# Substitutions in a nanobody against an Mth938-like domain protein

The nanobody covered a surface of helices and adjoining loops on a bacterial Mth938-like domain-containing protein. Hydrophobic side chains lay there among several acidic ones, and the loops offered exposed backbone for hydrogen bonding. All the structures and binding outcomes described here came from computation, and none was measured.

Target sequence: MIEGFRFGTMKILGRSYSSDLKILGGEVLAGWWRREGHWVHLEDLDDIVRFGPDVVVIGKGDPGRMQVDPRLRAFLAEAGIALLEEPTPRAVETFNRLLREGKKVAGAFHLTC

Starting nanobody: DVQLVESGGGLVQPGGSLRLSCAASGFTFRIPWMGWFRQAPGKEREFIGAIIWKSGRAYYEVSEKGRFTISRDNSKNTLYLQMNSLRPEDTAVYYCAAVVRTVSGSNVVYWGQGTLVTVSS

Residues are numbered sequentially along each chain, without an antibody numbering scheme. In the starting model, the binder's framework residues F37 and W111 rested against target R50, and its F47 covered target L42, D46 and V49. CDR1 and CDR2 met the target helix bearing F75, E78 and A79, while CDR3 reached the loops around target D54 and G80. Each variant was made from the baseline, the best design up to that point, and compared with it.

1. P32R, in CDR1, improved the modelled interface greatly. The proline had only grazed target A79, whereas the arginine brushed the stretch from A77 to G80. Binder N107 also gained a hydrogen bond to the backbone of target G80, although binder I52 lost its packing on target F75. Such light contacts hardly explained so large a gain, and removing the proline may have let the loop settle differently. This variant became the baseline.

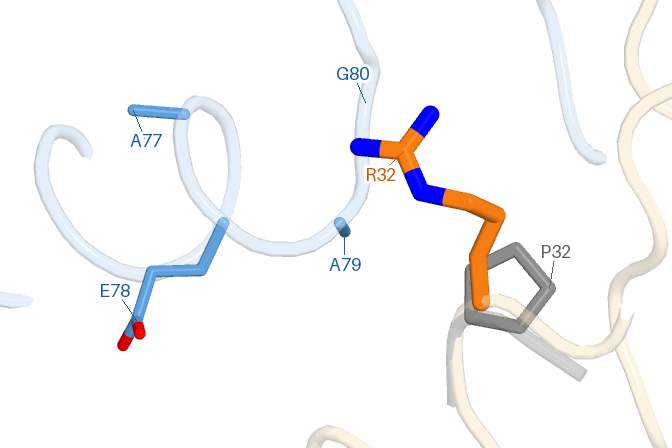
P32R beside target A77, E78, A79 and G80, with the old side chain in gray, the new one in orange and target residues in blue. Throughout, dashed lines are the polar contacts of just the one model drawn; a bond that most other predictions lack is treated as absent in the text.

2. G105K, in CDR3, left computed binding about the same. Like the glycine, the lysine only skimmed target D54, and the opposite charges formed no salt bridge. Elsewhere, binder E61 lost its hydrogen bond to the backbone of target E43. The substitution was not kept.

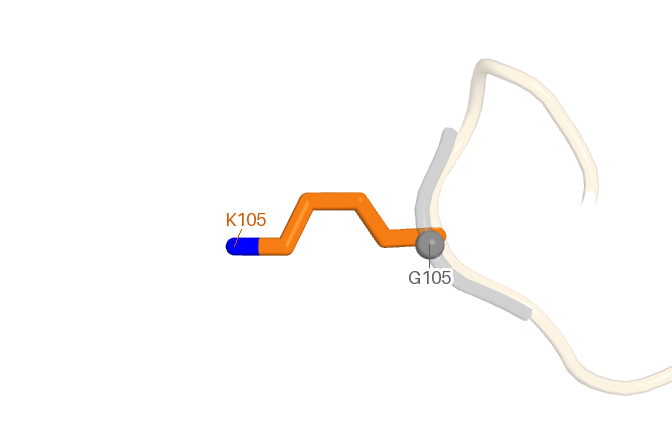
G105K, with no target residue near enough to be drawn.

3. With Y59E in CDR2, computed binding went down sharply. The tyrosine had packed against target A74, F75 and E78 and hydrogen-bonded to E78, but the variant could not be placed reliably on the target. Losing the ring and bringing a negative charge up to E78 probably both contributed. Y59 stayed.

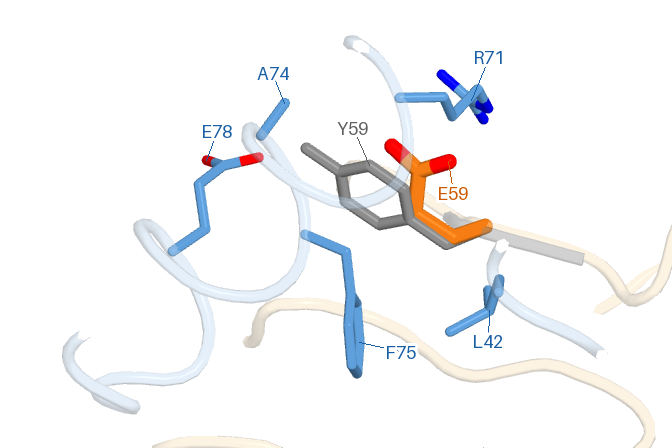
Y59E laid onto the earlier design's pose, with target L42, R71, A74, F75 and E78.

4. S106Y, in CDR3, made the modelled interface deteriorate severely. The serine had sat at the fringe of target D54, and with tyrosine no dependable binding pose emerged. An aromatic ring may have been too bulky for this part of the loop, and the baseline kept its serine.

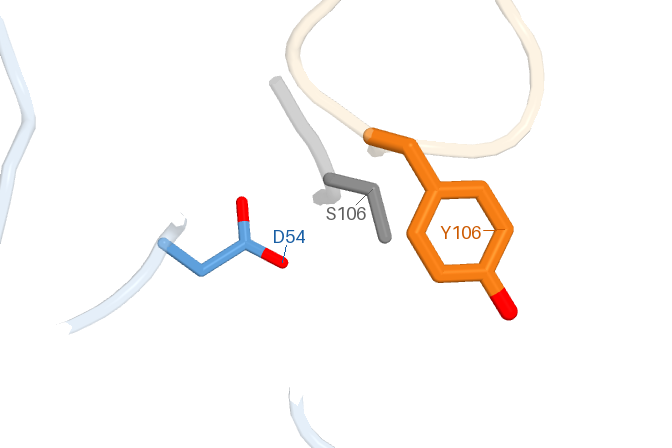
S106Y next to target D54.

5. Pairing Y59V in CDR2 with V109F in CDR3 sent computed binding far down. Valine could supply neither the tyrosine's broad packing nor its hydrogen bond to target E78, while phenylalanine added bulk where binder V109 had lightly touched target R50, F51 and G52. The complex had no trustworthy arrangement, and either substitution could have been responsible. Neither was retained.

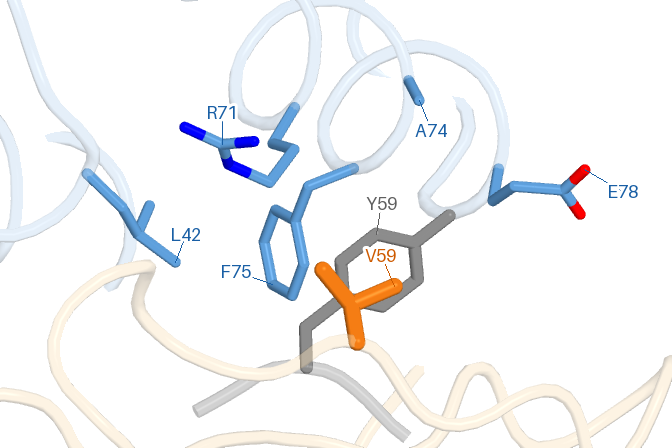
Y59V among target L42, R71, A74, F75 and E78.

6. The modelled interface deteriorated badly with A58D, in CDR2. The alanine had made no stable contact with the target, so its contacts did not explain why the variant lacked a convincing pose. Aspartate might have disturbed the segment carrying binder R57 and Y59, or added unwelcome charge near an acidic surface. The baseline stood.

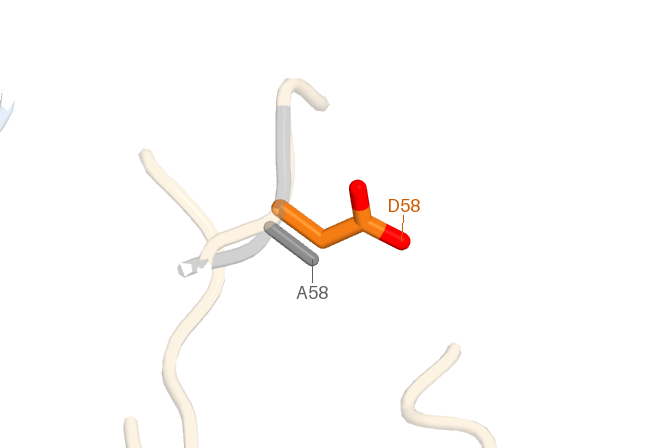
A58D, with no target residue within drawing distance.

7. R32Y, A50L and V109W, one in each CDR, brought computed binding down steeply. Binder R32 had brushed target A77 through G80, binder A50 had packed against target F75, and binder V109 had skirted target R50 through G52. Crowding by the larger leucine or tryptophan was plausible, but without a reliable pose it could not be separated from the loss of the arginine. All three were discarded.

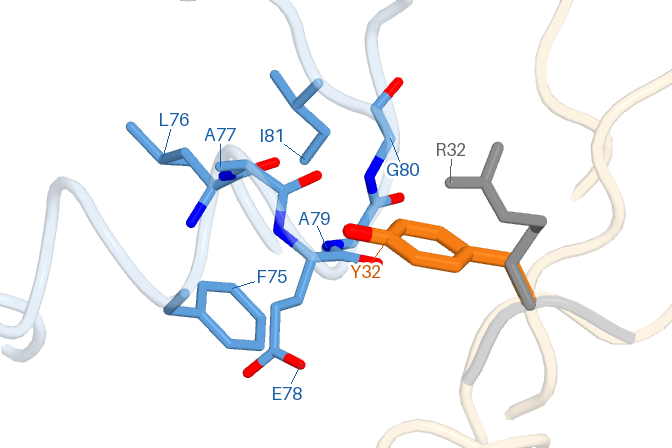
R32Y laid onto the earlier design's pose, beside target F75 through I81.

8. When I52Y in CDR2 came with N107H and V109T in CDR3, the modelled interface deteriorated greatly. Binder I52 had lain against target E78 and A79, binder N107 had hydrogen-bonded to the backbone of target P53, D54 and G80, and binder V109 had been peripheral. The variant's placement was uncertain. Histidine may have fitted poorly where the compact amide met the target loops, though the cause was not isolated, and nothing was carried forward.

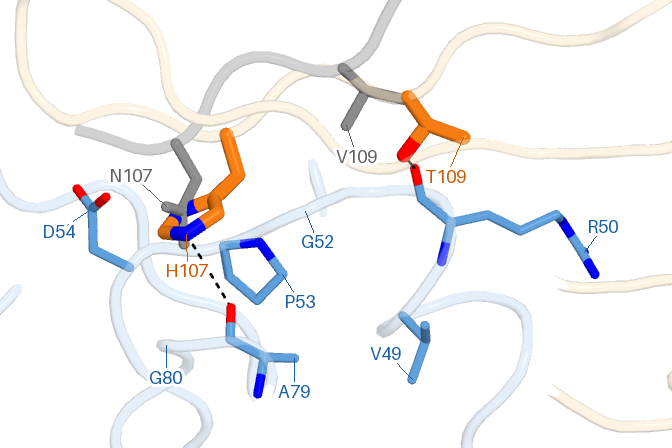
N107H and V109T near target V49, R50, G52, P53, D54, A79 and G80.

9. Computed binding went far down for R32N in CDR1 combined with I52K and Y59I in CDR2. All three original residues had touched target E78 and its neighbours, and no credible pose survived their replacement. Lysine might have complemented E78, but isoleucine could not preserve the tyrosine's hydrogen bond to it, which was one possible cause of the loss. The baseline was unchanged.

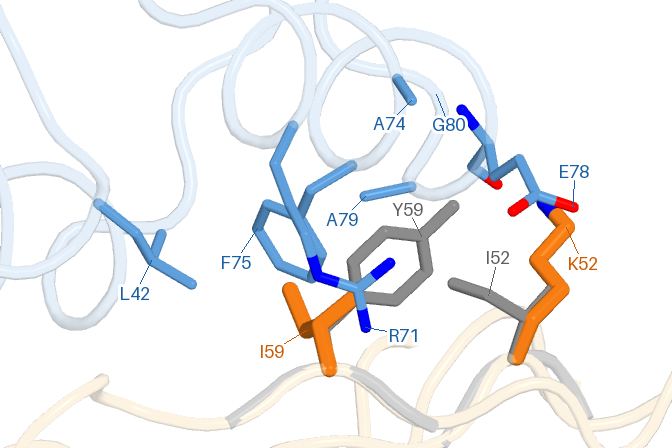
Y59I and I52K laid onto the earlier design's pose, with target residues including F75, E78 and A79.

10. With W33Y, in CDR1, the modelled interface deteriorated. Tyrosine kept the tryptophan's packing on target V49, F75 and A79, reached I81 and added a hydrogen bond to the V49 backbone. Binder I52, V62 and V99 gained packing too. However, binder R45 lost its backbone hydrogen bond to target R50, and binder F47 and Y59 stopped packing on target V49 and E78, respectively. The smaller ring seemed to reseat the nanobody at a net cost, and W33 remained.

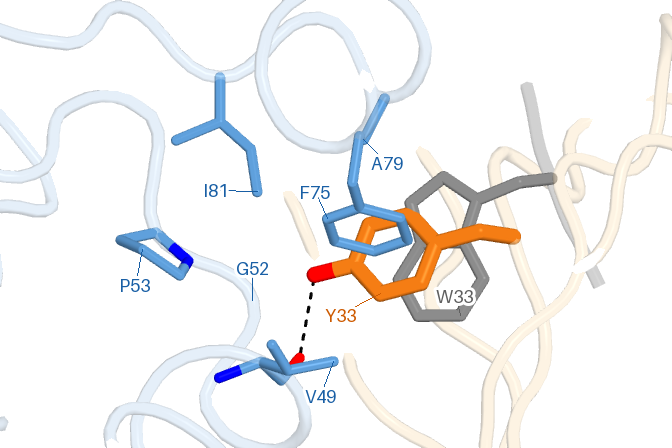
W33Y among target V49, G52, P53, F75, A79 and I81.

11. Two CDR3 substitutions, S104G and N107S, drove computed binding down heavily. Binder position 104 had no persistent contact before or after. Serine at 107 hydrogen-bonded to target D54 and K104 but lacked the asparagine's bonds to the backbone of target P53 and G80, and binder E61 lost its bond to target E43. Shorter reach at 107 or extra flexibility from the glycine could have accounted for the result. The pair was dropped.

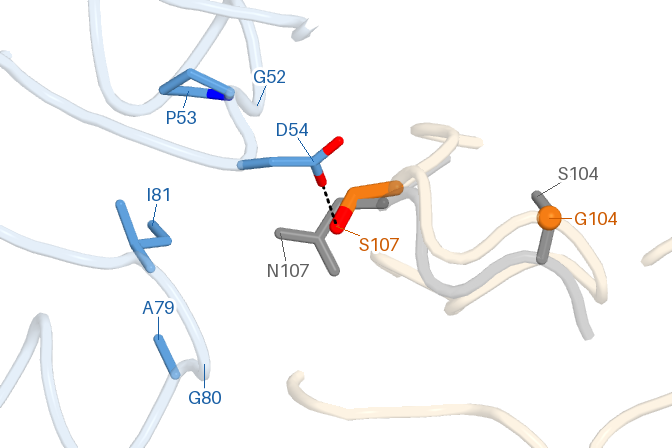
N107S and S104G with target G52, P53, D54, A79, G80 and I81.

12. T28I, A58I and V99L, one in each CDR, improved the modelled interface. None of the original residues had held a steady contact. Binder I28 still made none and I58 just reached target R71, but L99 packed against target G52 and I81. Packing on target F75 also passed from binder A50 to binder I52. Leucine's longer hydrophobic reach was the likeliest explanation, although it was not tested alone. All three entered the baseline.

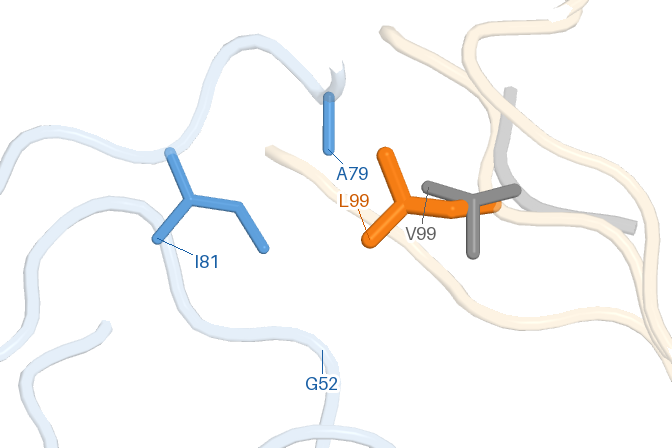
V99L beside target G52, A79 and I81.

13. With F29S in CDR1 plus R101K and N107S in CDR3, computed binding went down. Binder position 29 stayed clear of the target. Where R101 had made only glancing contact, the lysine packed on target G80 and hydrogen-bonded to its backbone, while binder S107 preserved the bonds to target P53, D54 and K104 and added one to D54. Binder R32 also gained a bond to the backbone of target E78. These contacts did not explain the decline, which might have reflected poorer support for CDR1 without F29. The variant was set aside.

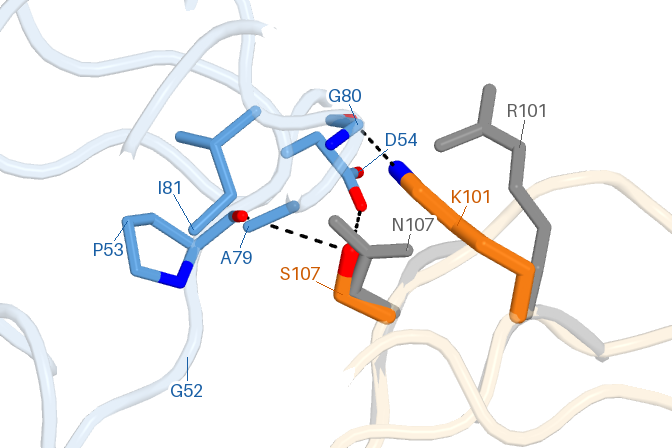
N107S and R101K near target G52, P53, D54, A79, G80 and I81.

14. R57K and Y59I in CDR2, together with L99I in CDR3, caused a large deterioration of the modelled interface. Binder R57 had formed a salt bridge with target E78, binder Y59 had lain along that helix and hydrogen-bonded to the same glutamate, and binder L99 had covered target G52 and I81. No well-defined pose remained. As in the earlier variants lacking Y59, loss of the tyrosine was a likely contributor. None of the three was adopted.

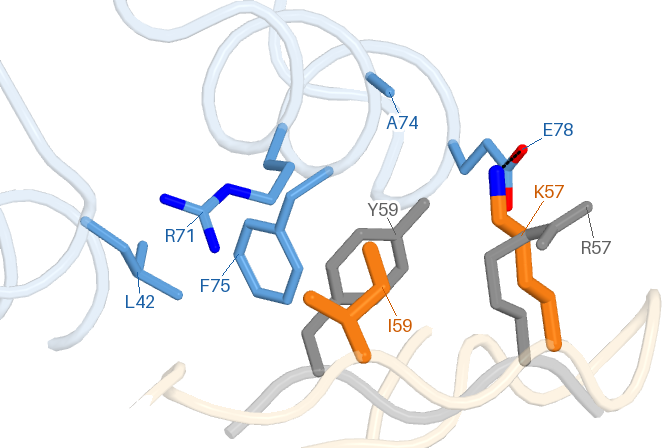
Y59I and R57K facing target L42, R71, A74, F75 and E78.

15. Computed binding went up with I58A in CDR2 and S106T in CDR3. Returning to alanine gave up a faint contact with target R71, while threonine hydrogen-bonded to target D54, which the serine had merely grazed. Binder W33 lost its packing on target A79. Threonine's branched side chain may have held the hydroxyl in a better orientation, though the reversion could also have helped. This variant became the baseline.

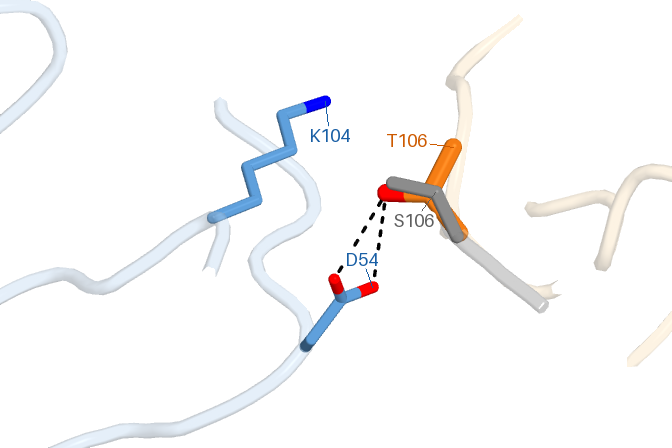
S106T with target D54 and K104.

16. R57Y in CDR2 and R101K in CDR3 made the modelled interface deteriorate sharply. In the baseline, these arginines had formed salt bridges with target E78 and D54, respectively, and neither replacement held any lasting contact. Binder S55 also lost a hydrogen bond to target E78 and binder F47 came off target V49, although binder W33 regained target A79. Losing both ion pairs was the probable cause, and the arginines stayed.

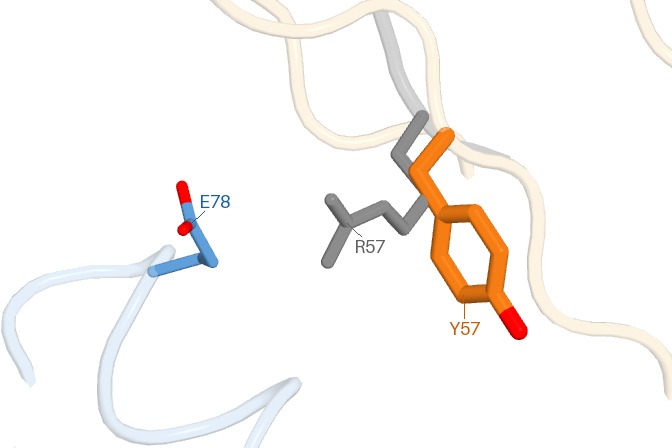
R57Y beside target E78.

17. For R32K, R57L and N107D, spread across the three CDRs, computed binding went down by a wide margin. Binder R32 had packed on target A79, binder R57 had paired with target E78, and binder N107 had bonded to target P53, D54 and K104. The variant could not be positioned with confidence. Leucine cannot form a salt bridge, and aspartate would have exchanged a hydrogen-bond donor for a negative charge near target D54, so both were suspects. The baseline was retained.

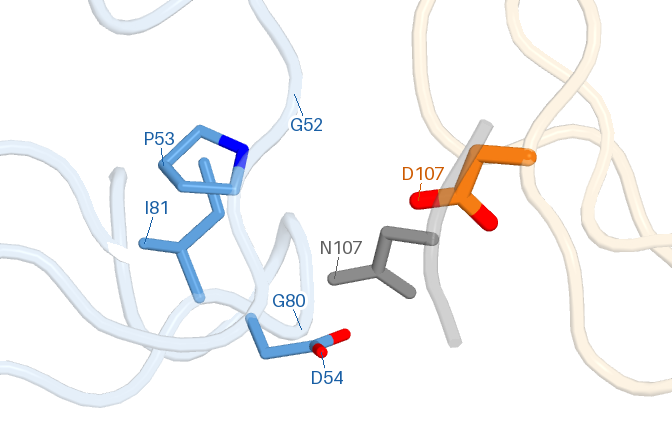
N107D among target G52, P53, D54, G80 and I81.

The best design overall was variant 15, which differed from the start by T28I, P32R, V99L and S106T. Its computed binding was far above that of the starting nanobody, and its interface was predicted with confidence.

Final nanobody: DVQLVESGGGLVQPGGSLRLSCAASGFIFRIRWMGWFRQAPGKEREFIGAIIWKSGRAYYEVSEKGRFTISRDNSKNTLYLQMNSLRPEDTAVYYCAALVRTVSGTNVVYWGQGTLVTVSS

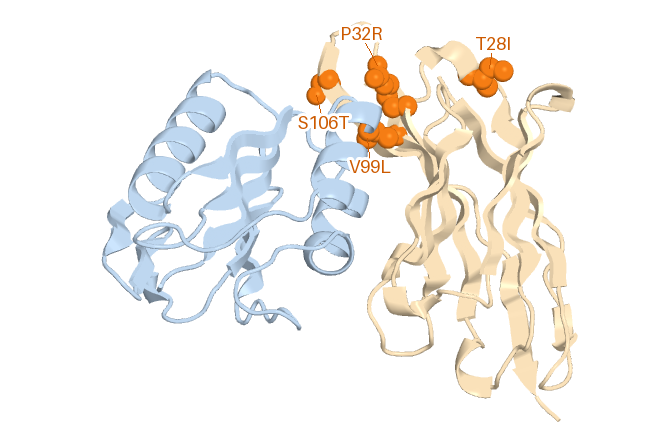
The whole final complex, with the target in pale blue, the binder in pale orange and the side chains that differ from the start as orange spheres.

Along the target helix from R71 to A79, the predictions favored aromatic packing combined with polar partners for E78. Binder Y59 supplied both, R57 added a salt bridge and S55 a hydrogen bond, and I52 packed alongside. In CDR1, arginine was preferred to proline at 32, and tryptophan to tyrosine at 33. The framework residues F37, R45, F47 and W111 held the target's L42 to R50 stretch, but were never varied.

At the target loops, the predictions favored designs with leucine at binder position 99 against target G52 and I81, arginine at 101 and threonine at 106 facing target D54, and asparagine at 107 bonding to the target backbone. These preferences, like those at binder positions 52 and 57, rested on combined substitutions and were less certain individually. The computed results argued against replacing binder Y59, putting an acid at 58 or 59, placing a bulky ring at 106, or giving up the arginines that paired with the target's carboxylates.